# Reading a Mixed Polar and Greasy Surface: An Antibody Fv Against a DUF370 Domain

The target is a DUF370 domain-containing protein from Eubacteriales, and the binder is an antibody Fv, a paired heavy and light variable domain. The site poses a familiar problem in molecular recognition. Acidic, amide and hydroxyl side chains lie close to aliphatic ones, so a binder must satisfy charge and hydrogen-bonding needs while also covering greasy surface.

Structures and outcomes alike were computed, not measured; whether any of these designs binds is unknown.

Target sequence: MYVHIGGEVTVPADTISVLIDLESVLPSQKSVTQFINSEDERNRLEYITEEIPRTVVIATDRTYMSPLSIGVLRKRIEKGLYIP

Starting Fv, heavy and light chains: VH: QVQLLESGGKLVKPGGSLRLSCAASGFTFSDYLMIWIRQAPGKGLEWISYINADGSTTIYADSLMGRFTISRDNAKNSLYLQMNSLRTEDTAVYYCARSRERALSPELGIIKLDHWGQGTLVTVSS VL: DIVMTQSPLSLPVTPGEPASISCRSSQSLLDYLGLQKLEWYLQKPGQSPQLLIYLADYRASGVPDRFSGSGSGTDFTLKISRVEAEDAGVYYCMQTFQFPFTFGGGTKVEIK

Binder residues carry the prefix H: or L:, and residues without a prefix belong to the target. Numbers run sequentially along each chain and do not follow an antibody numbering scheme.

In the starting model, the third heavy-chain loop (CDR-H3) covered the strand and loop side of the site. H:R102 formed a salt bridge with D40 and hydrogen bonds to the D40 backbone and to N43, while H:K112 paired with E41. H:L104 and H:L108 lay against the loop around T49, E50 and I52. The light chain covered the helix: L:L35 met T33, L:L55 and L:Y58 met N37, and L:D57 formed a salt bridge with K30. Each step below was compared with the incumbent, the best design so far.

## Step 1: H:G109I

The mutation H:G109I was computed to be strongly unfavorable, and the starting design remained the incumbent. H:G109 sits in CDR-H3, where it made only slight contact with Y47. With isoleucine there, the model no longer placed the binder on the site with confidence. A likely reason is size: glycine has no side chain, and this part of the loop may have little room for a bulky one.

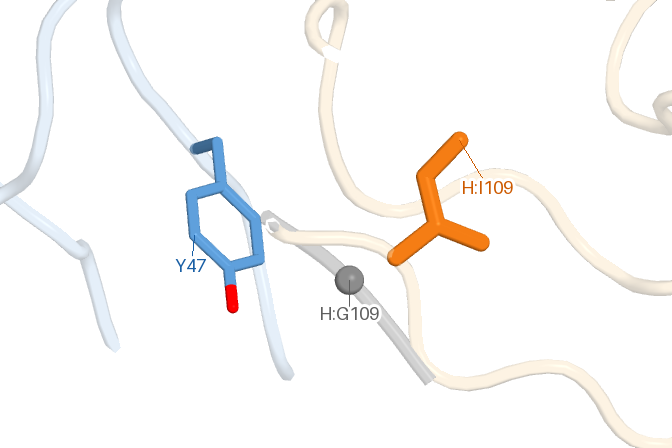
H:G109I near target residue Y47, with the old side chain in gray, the new one in orange and the target's residues in blue. Throughout, dashed lines are the polar contacts of just the one model drawn; the description keeps to bonds found in a majority of the models.

## Step 2: L:L55T

For L:L55T, in the second light-chain loop (CDR-L2), predicted binding was essentially unchanged, and the mutation was not carried forward. The leucine had rested against N37; the threonine formed a hydrogen bond with it instead. Elsewhere, H:K112 gained a salt bridge with D40, and L:Y54 and L:Y58 came to rest against E41. Threonine's hydroxyl suits a polar amide, but here the exchange of one contact type for another brought no clear predicted gain.

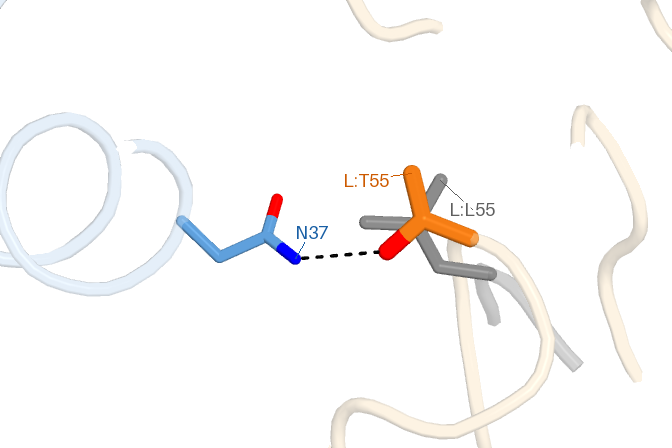
L:L55T beside target residue N37.

## Step 3: H:I110V

The mutation H:I110V left predicted binding about level, so the incumbent stood. H:I110, in CDR-H3, had lain against D40, an acidic residue that offers little to an aliphatic side chain. The shorter valine kept no lasting contact with the target. Around it, H:R102 packed against D40 and H:L108 reached P53, while L:L55 lost its contact with N37. The isoleucine's contact therefore seems to have been dispensable.

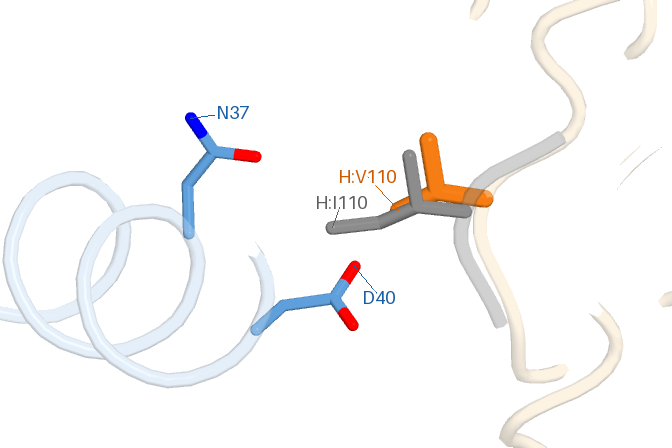
H:I110V with target residues N37 and D40.

## Step 4: L:L35H

Predicted binding was greatly reduced by L:L35H, and the mutation was dropped. L:L35 belongs to the first light-chain loop (CDR-L1) and packed against T33 on the target's helix. With histidine in its place, the modelled complex lost its well-defined arrangement. Histidine is more polar than leucine, which may suit this spot poorly, although an uncertain model cannot show what the new side chain would touch.

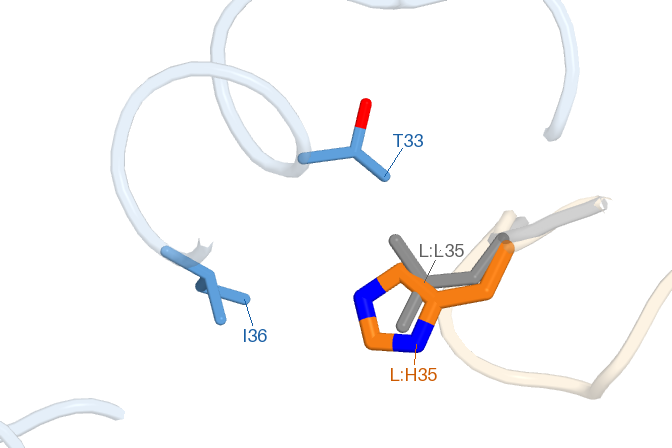
L:L35H laid onto the earlier design's pose, with target residues T33 and I36.

## Step 5: H:R102T/L:G34W

The pair H:R102T/L:G34W was predicted to diminish binding severely, and the incumbent was kept. H:R102 had supplied the salt bridge with D40, the hydrogen bonds to N43 and the D40 backbone, and packing against N43 and Y47. Threonine is shorter and uncharged, so it cannot replace that salt bridge. L:G34, in CDR-L1, had only grazed T33, and tryptophan is far larger. Neither new residue was placed reliably, and because the two changes came together, the loss cannot be assigned to either one.

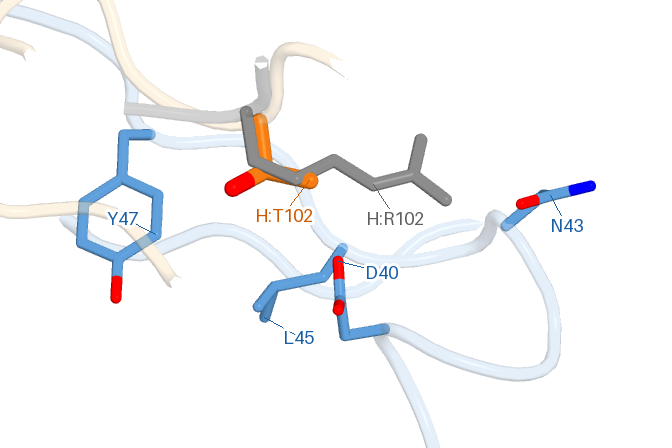
H:R102T with target residues D40, N43, L45 and Y47.

## Step 6: L:Y32F

Removing a hydroxyl through L:Y32F made no real difference to predicted binding, and the incumbent was retained. L:Y32 sits in CDR-L1 and packed against I52 and P53. Phenylalanine kept both contacts. The likely lesson is that the aromatic ring does the work against these two nonpolar residues, with the hydroxyl adding little.

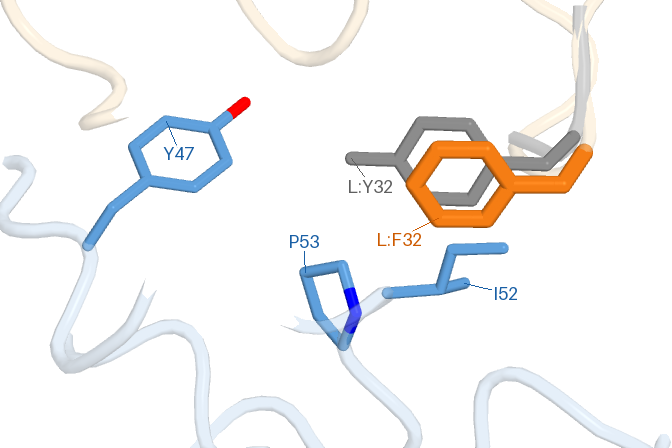
L:Y32F with target residues Y47, I52 and P53.

## Step 7: H:L104K/H:I110V

With H:L104K/H:I110V, predicted binding was improved, and the double mutant became the incumbent. In CDR-H3, H:L104 had packed against T49 and E50; the lysine kept both neighbors and added I48. Its positive charge should suit the acidic E50 better than leucine did, although the model showed no defined salt bridge between them. H:V110 again had no lasting target contact, while H:R102 gained packing against D40. Since H:I110V alone had been neutral in step 3, H:L104K is the likelier source of the gain, but it was not tested by itself.

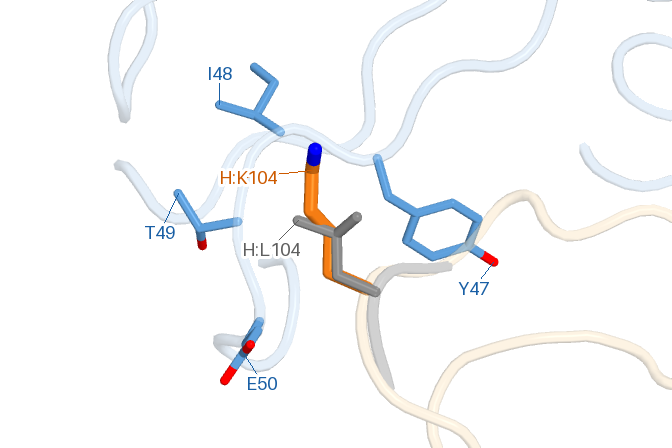
H:L104K with target residues Y47, I48, T49 and E50.

## Step 8: L:Y58F

The mutation L:Y58F, in CDR-L2, left predicted binding unchanged, and the tyrosine stayed. The tyrosine had packed against N37; the phenylalanine did the same and also touched Q34. As far as this comparison shows, the hydroxyl was not essential, and the ring was enough to maintain the contact with the helix.

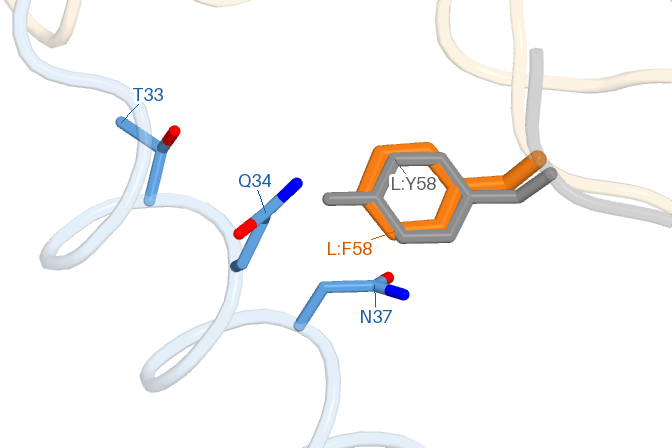
L:Y58F with target residues T33, Q34 and N37.

## Step 9: H:R102N/L:D57S

The pair H:R102N/L:D57S was computed to be highly unfavorable, and neither mutation was carried forward. Each replaced a charged residue with a neutral one: H:R102 had its salt bridge with D40, along with hydrogen bonds to N43 and the D40 backbone, and L:D57 had a salt bridge with K30. The modelled complex became uncertain. Loss of charge pairing is a reasonable explanation, but the shares of the two positions cannot be separated.

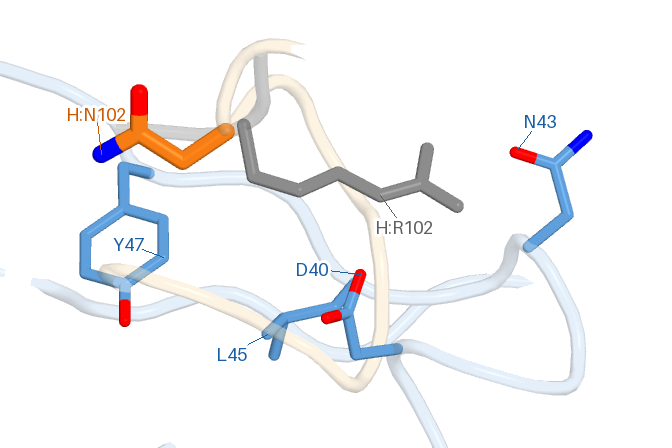
H:R102N laid onto the earlier design's pose, with target residues D40, N43, L45 and Y47.

## Step 10: H:S105Y

A sharp fall in predicted binding followed H:S105Y, so the incumbent was unchanged. H:S105 is in CDR-H3, next to the lysine gained in step 7, and had touched E50 only lightly. Tyrosine is much larger, and with it the model gave no dependable placement of the binder. Its bulk may have been hard to accommodate, though the model does not show where any conflict would lie.

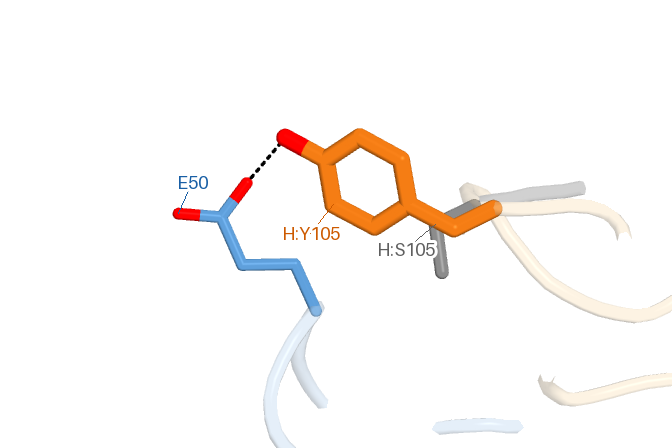
H:S105Y near target residue E50.

## Step 11: L:Y58Q

At the position already tried as phenylalanine, L:Y58Q was predicted to diminish binding, and it was rejected. The ring's packing against N37 gave way to a hydrogen bond from glutamine to the same residue. At the same time, the neighboring L:Y54 lost its own hydrogen bond to N37. One polar contact thus appeared as another vanished, and the aromatic surface was gone. Together with step 8, this suggests that the ring matters more here than polarity.

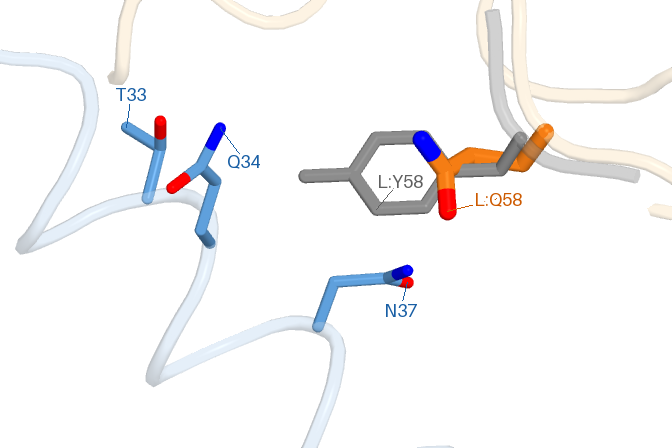
L:Y58Q with target residues T33, Q34 and N37.

## Step 12: L:L35F

The mutation L:L35F was predicted to boost binding and was adopted. Where leucine had packed against T33 alone, phenylalanine covered both T33 and I36. L:L33 also came to rest against M65, and L:Y58 against Q34. A larger nonpolar side chain probably suits this stretch of helix because it can cover more of I36. That reading also fits the poor showing of the more polar histidine in step 4.

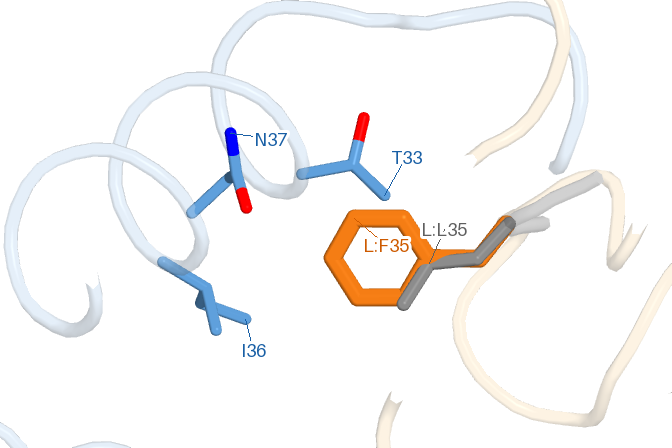
L:L35F with target residues T33, I36 and N37.

## Step 13: L:L55T

Returned to in the updated design, L:L55T was now computed to be favorable, and it joined the incumbent. By this stage L:L55 made little contact with N37, and threonine again formed a hydrogen bond with it. H:K112 gained a salt bridge with D40 beside its existing one with E41, L:L33 moved from M65 to P53, and L:Y58 added S38. There were losses too: H:R102 no longer packed against N43, and H:L108 left E50. Most of the benefit may lie in replacing a weak greasy contact with a polar one, but the contacts do not fully explain why the same mutation was neutral in step 2.

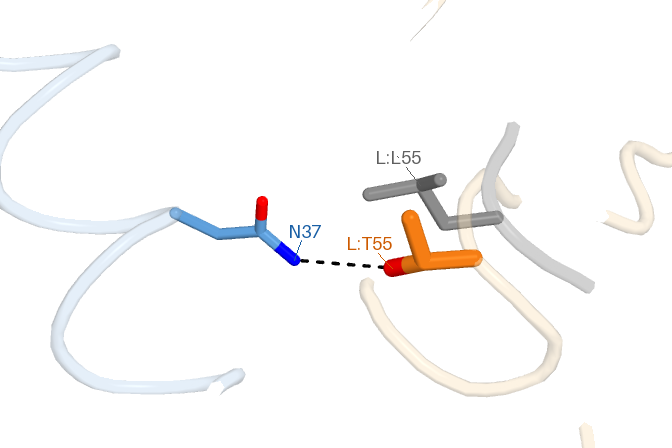
L:L55T beside target residue N37 in the updated design.

## Step 14: H:L108I

Exchanging one aliphatic side chain for its isomer, H:L108I, left predicted binding unchanged, and the leucine was kept. This CDR-H3 residue packed against I52. Isoleucine held that contact and added Y47, with no predicted advantage. The two side chains are alike in size and polarity, which is probably why they fared alike.

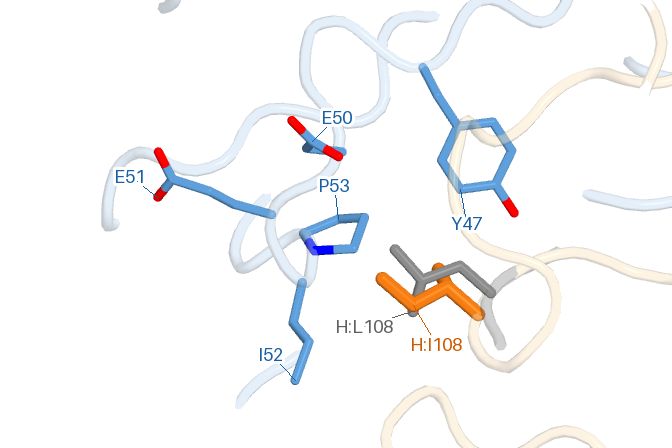
H:L108I with target residues Y47, E50, E51, I52 and P53.

## Step 15: L:Y58L

For L:Y58L, predicted binding was reduced, and the tyrosine remained. It had packed against Q34, N37 and S38, whereas leucine kept only N37. The salt bridge between H:K112 and D40 also disappeared. Leucine is nonpolar but lacks a ring, so this result, set beside those for phenylalanine and glutamine, points to aromatic surface as the useful feature at this position.

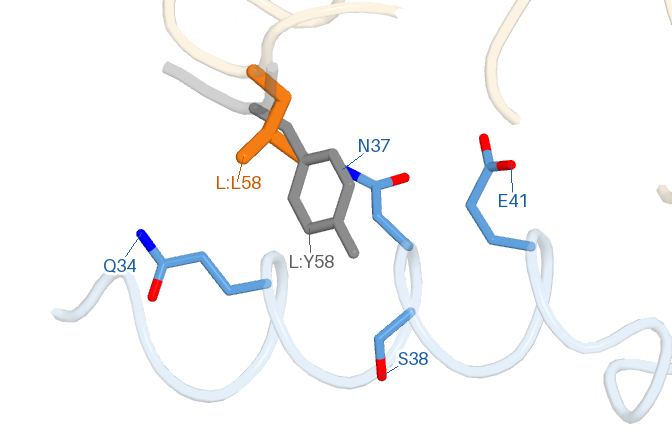
L:Y58L with target residues Q34, N37, S38 and E41.

## Step 16: L:L30V

The mutation L:L30V had no appreciable effect on predicted binding and was not adopted. L:L30, in CDR-L1, had packed against P27 at the edge of the site. The smaller valine lost that contact, while H:L108 regained one with E50. The contact with P27 therefore appears to contribute little.

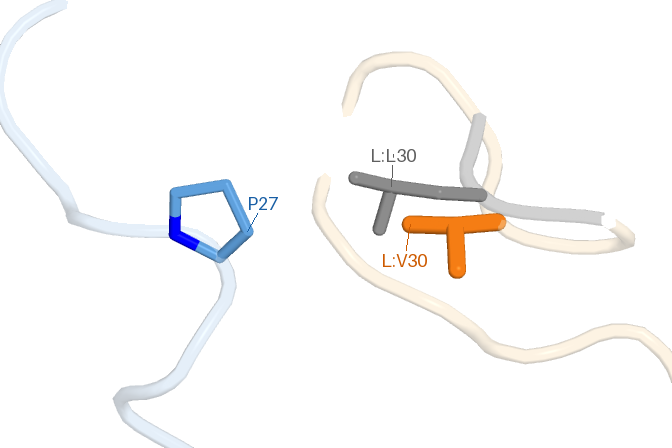
L:L30V near target residue P27.

## The best design

The best design overall was the incumbent from step 13, which carries H:L104K/H:I110V/L:L35F/L:L55T. Its predicted binding was far better than that of the starting design, and its modelled interface was well defined.

Best Fv, heavy and light chains: VH: QVQLLESGGKLVKPGGSLRLSCAASGFTFSDYLMIWIRQAPGKGLEWISYINADGSTTIYADSLMGRFTISRDNAKNSLYLQMNSLRTEDTAVYYCARSRERAKSPELGVIKLDHWGQGTLVTVSS VL: DIVMTQSPLSLPVTPGEPASISCRSSQSLLDYLGFQKLEWYLQKPGQSPQLLIYTADYRASGVPDRFSGSGSGTDFTLKISRVEAEDAGVYYCMQTFQFPFTFGGGTKVEIK

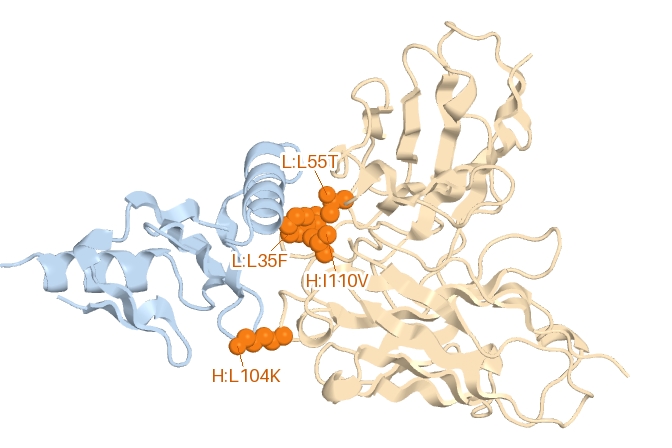
The whole final complex, with the target in pale blue, the binder in pale orange and the side chains that differ from the start as orange spheres.

## What this target wants from a binder

The predictions favor a binder that matches charge at the acidic and basic points of the site and places aromatic or aliphatic surface between them. On the heavy chain, H:R102 is the most connected residue, joined to D40 by a salt bridge and to N43 by a hydrogen bond. Both designs that replaced it with a neutral residue fared badly, but each carried a second mutation, so its importance is likely, not isolated. H:K112 offers a positive charge to D40 and E41, and L:D57 a negative one to K30. H:K112 was never varied, and L:D57 only in company.

Beside I48, T49 and E50, the predictions favor lysine over leucine at H:104, with the caution that it was tested only together with H:I110V. Position H:110 accepts valine as readily as isoleucine. H:108 needs an aliphatic side chain against I52, and leucine and isoleucine serve equally.

On the light chain, L:35 favors a large nonpolar side chain over T33 and I36: phenylalanine surpassed leucine, and histidine did poorly. L:58 favors an aromatic ring over the Q34, N37 and S38 surface, since tyrosine and phenylalanine were equivalent while glutamine and leucine were worse. L:32 likewise needs its ring but not its hydroxyl near I52 and P53. At L:55, threonine can hydrogen-bond to N37, a change that was neutral in the starting design and helpful in the later one. L:30 tolerates a smaller side chain.

What to avoid is bulk at the small CDR-H3 positions H:105 and H:109, where tyrosine and isoleucine respectively were strongly unfavorable. Tryptophan at L:34 is also suspect, though it was tried only alongside the loss of H:R102. More broadly, a new hydrogen bond did not guarantee a predicted gain here; it had to be weighed against the packing and the neighboring contacts given up for it.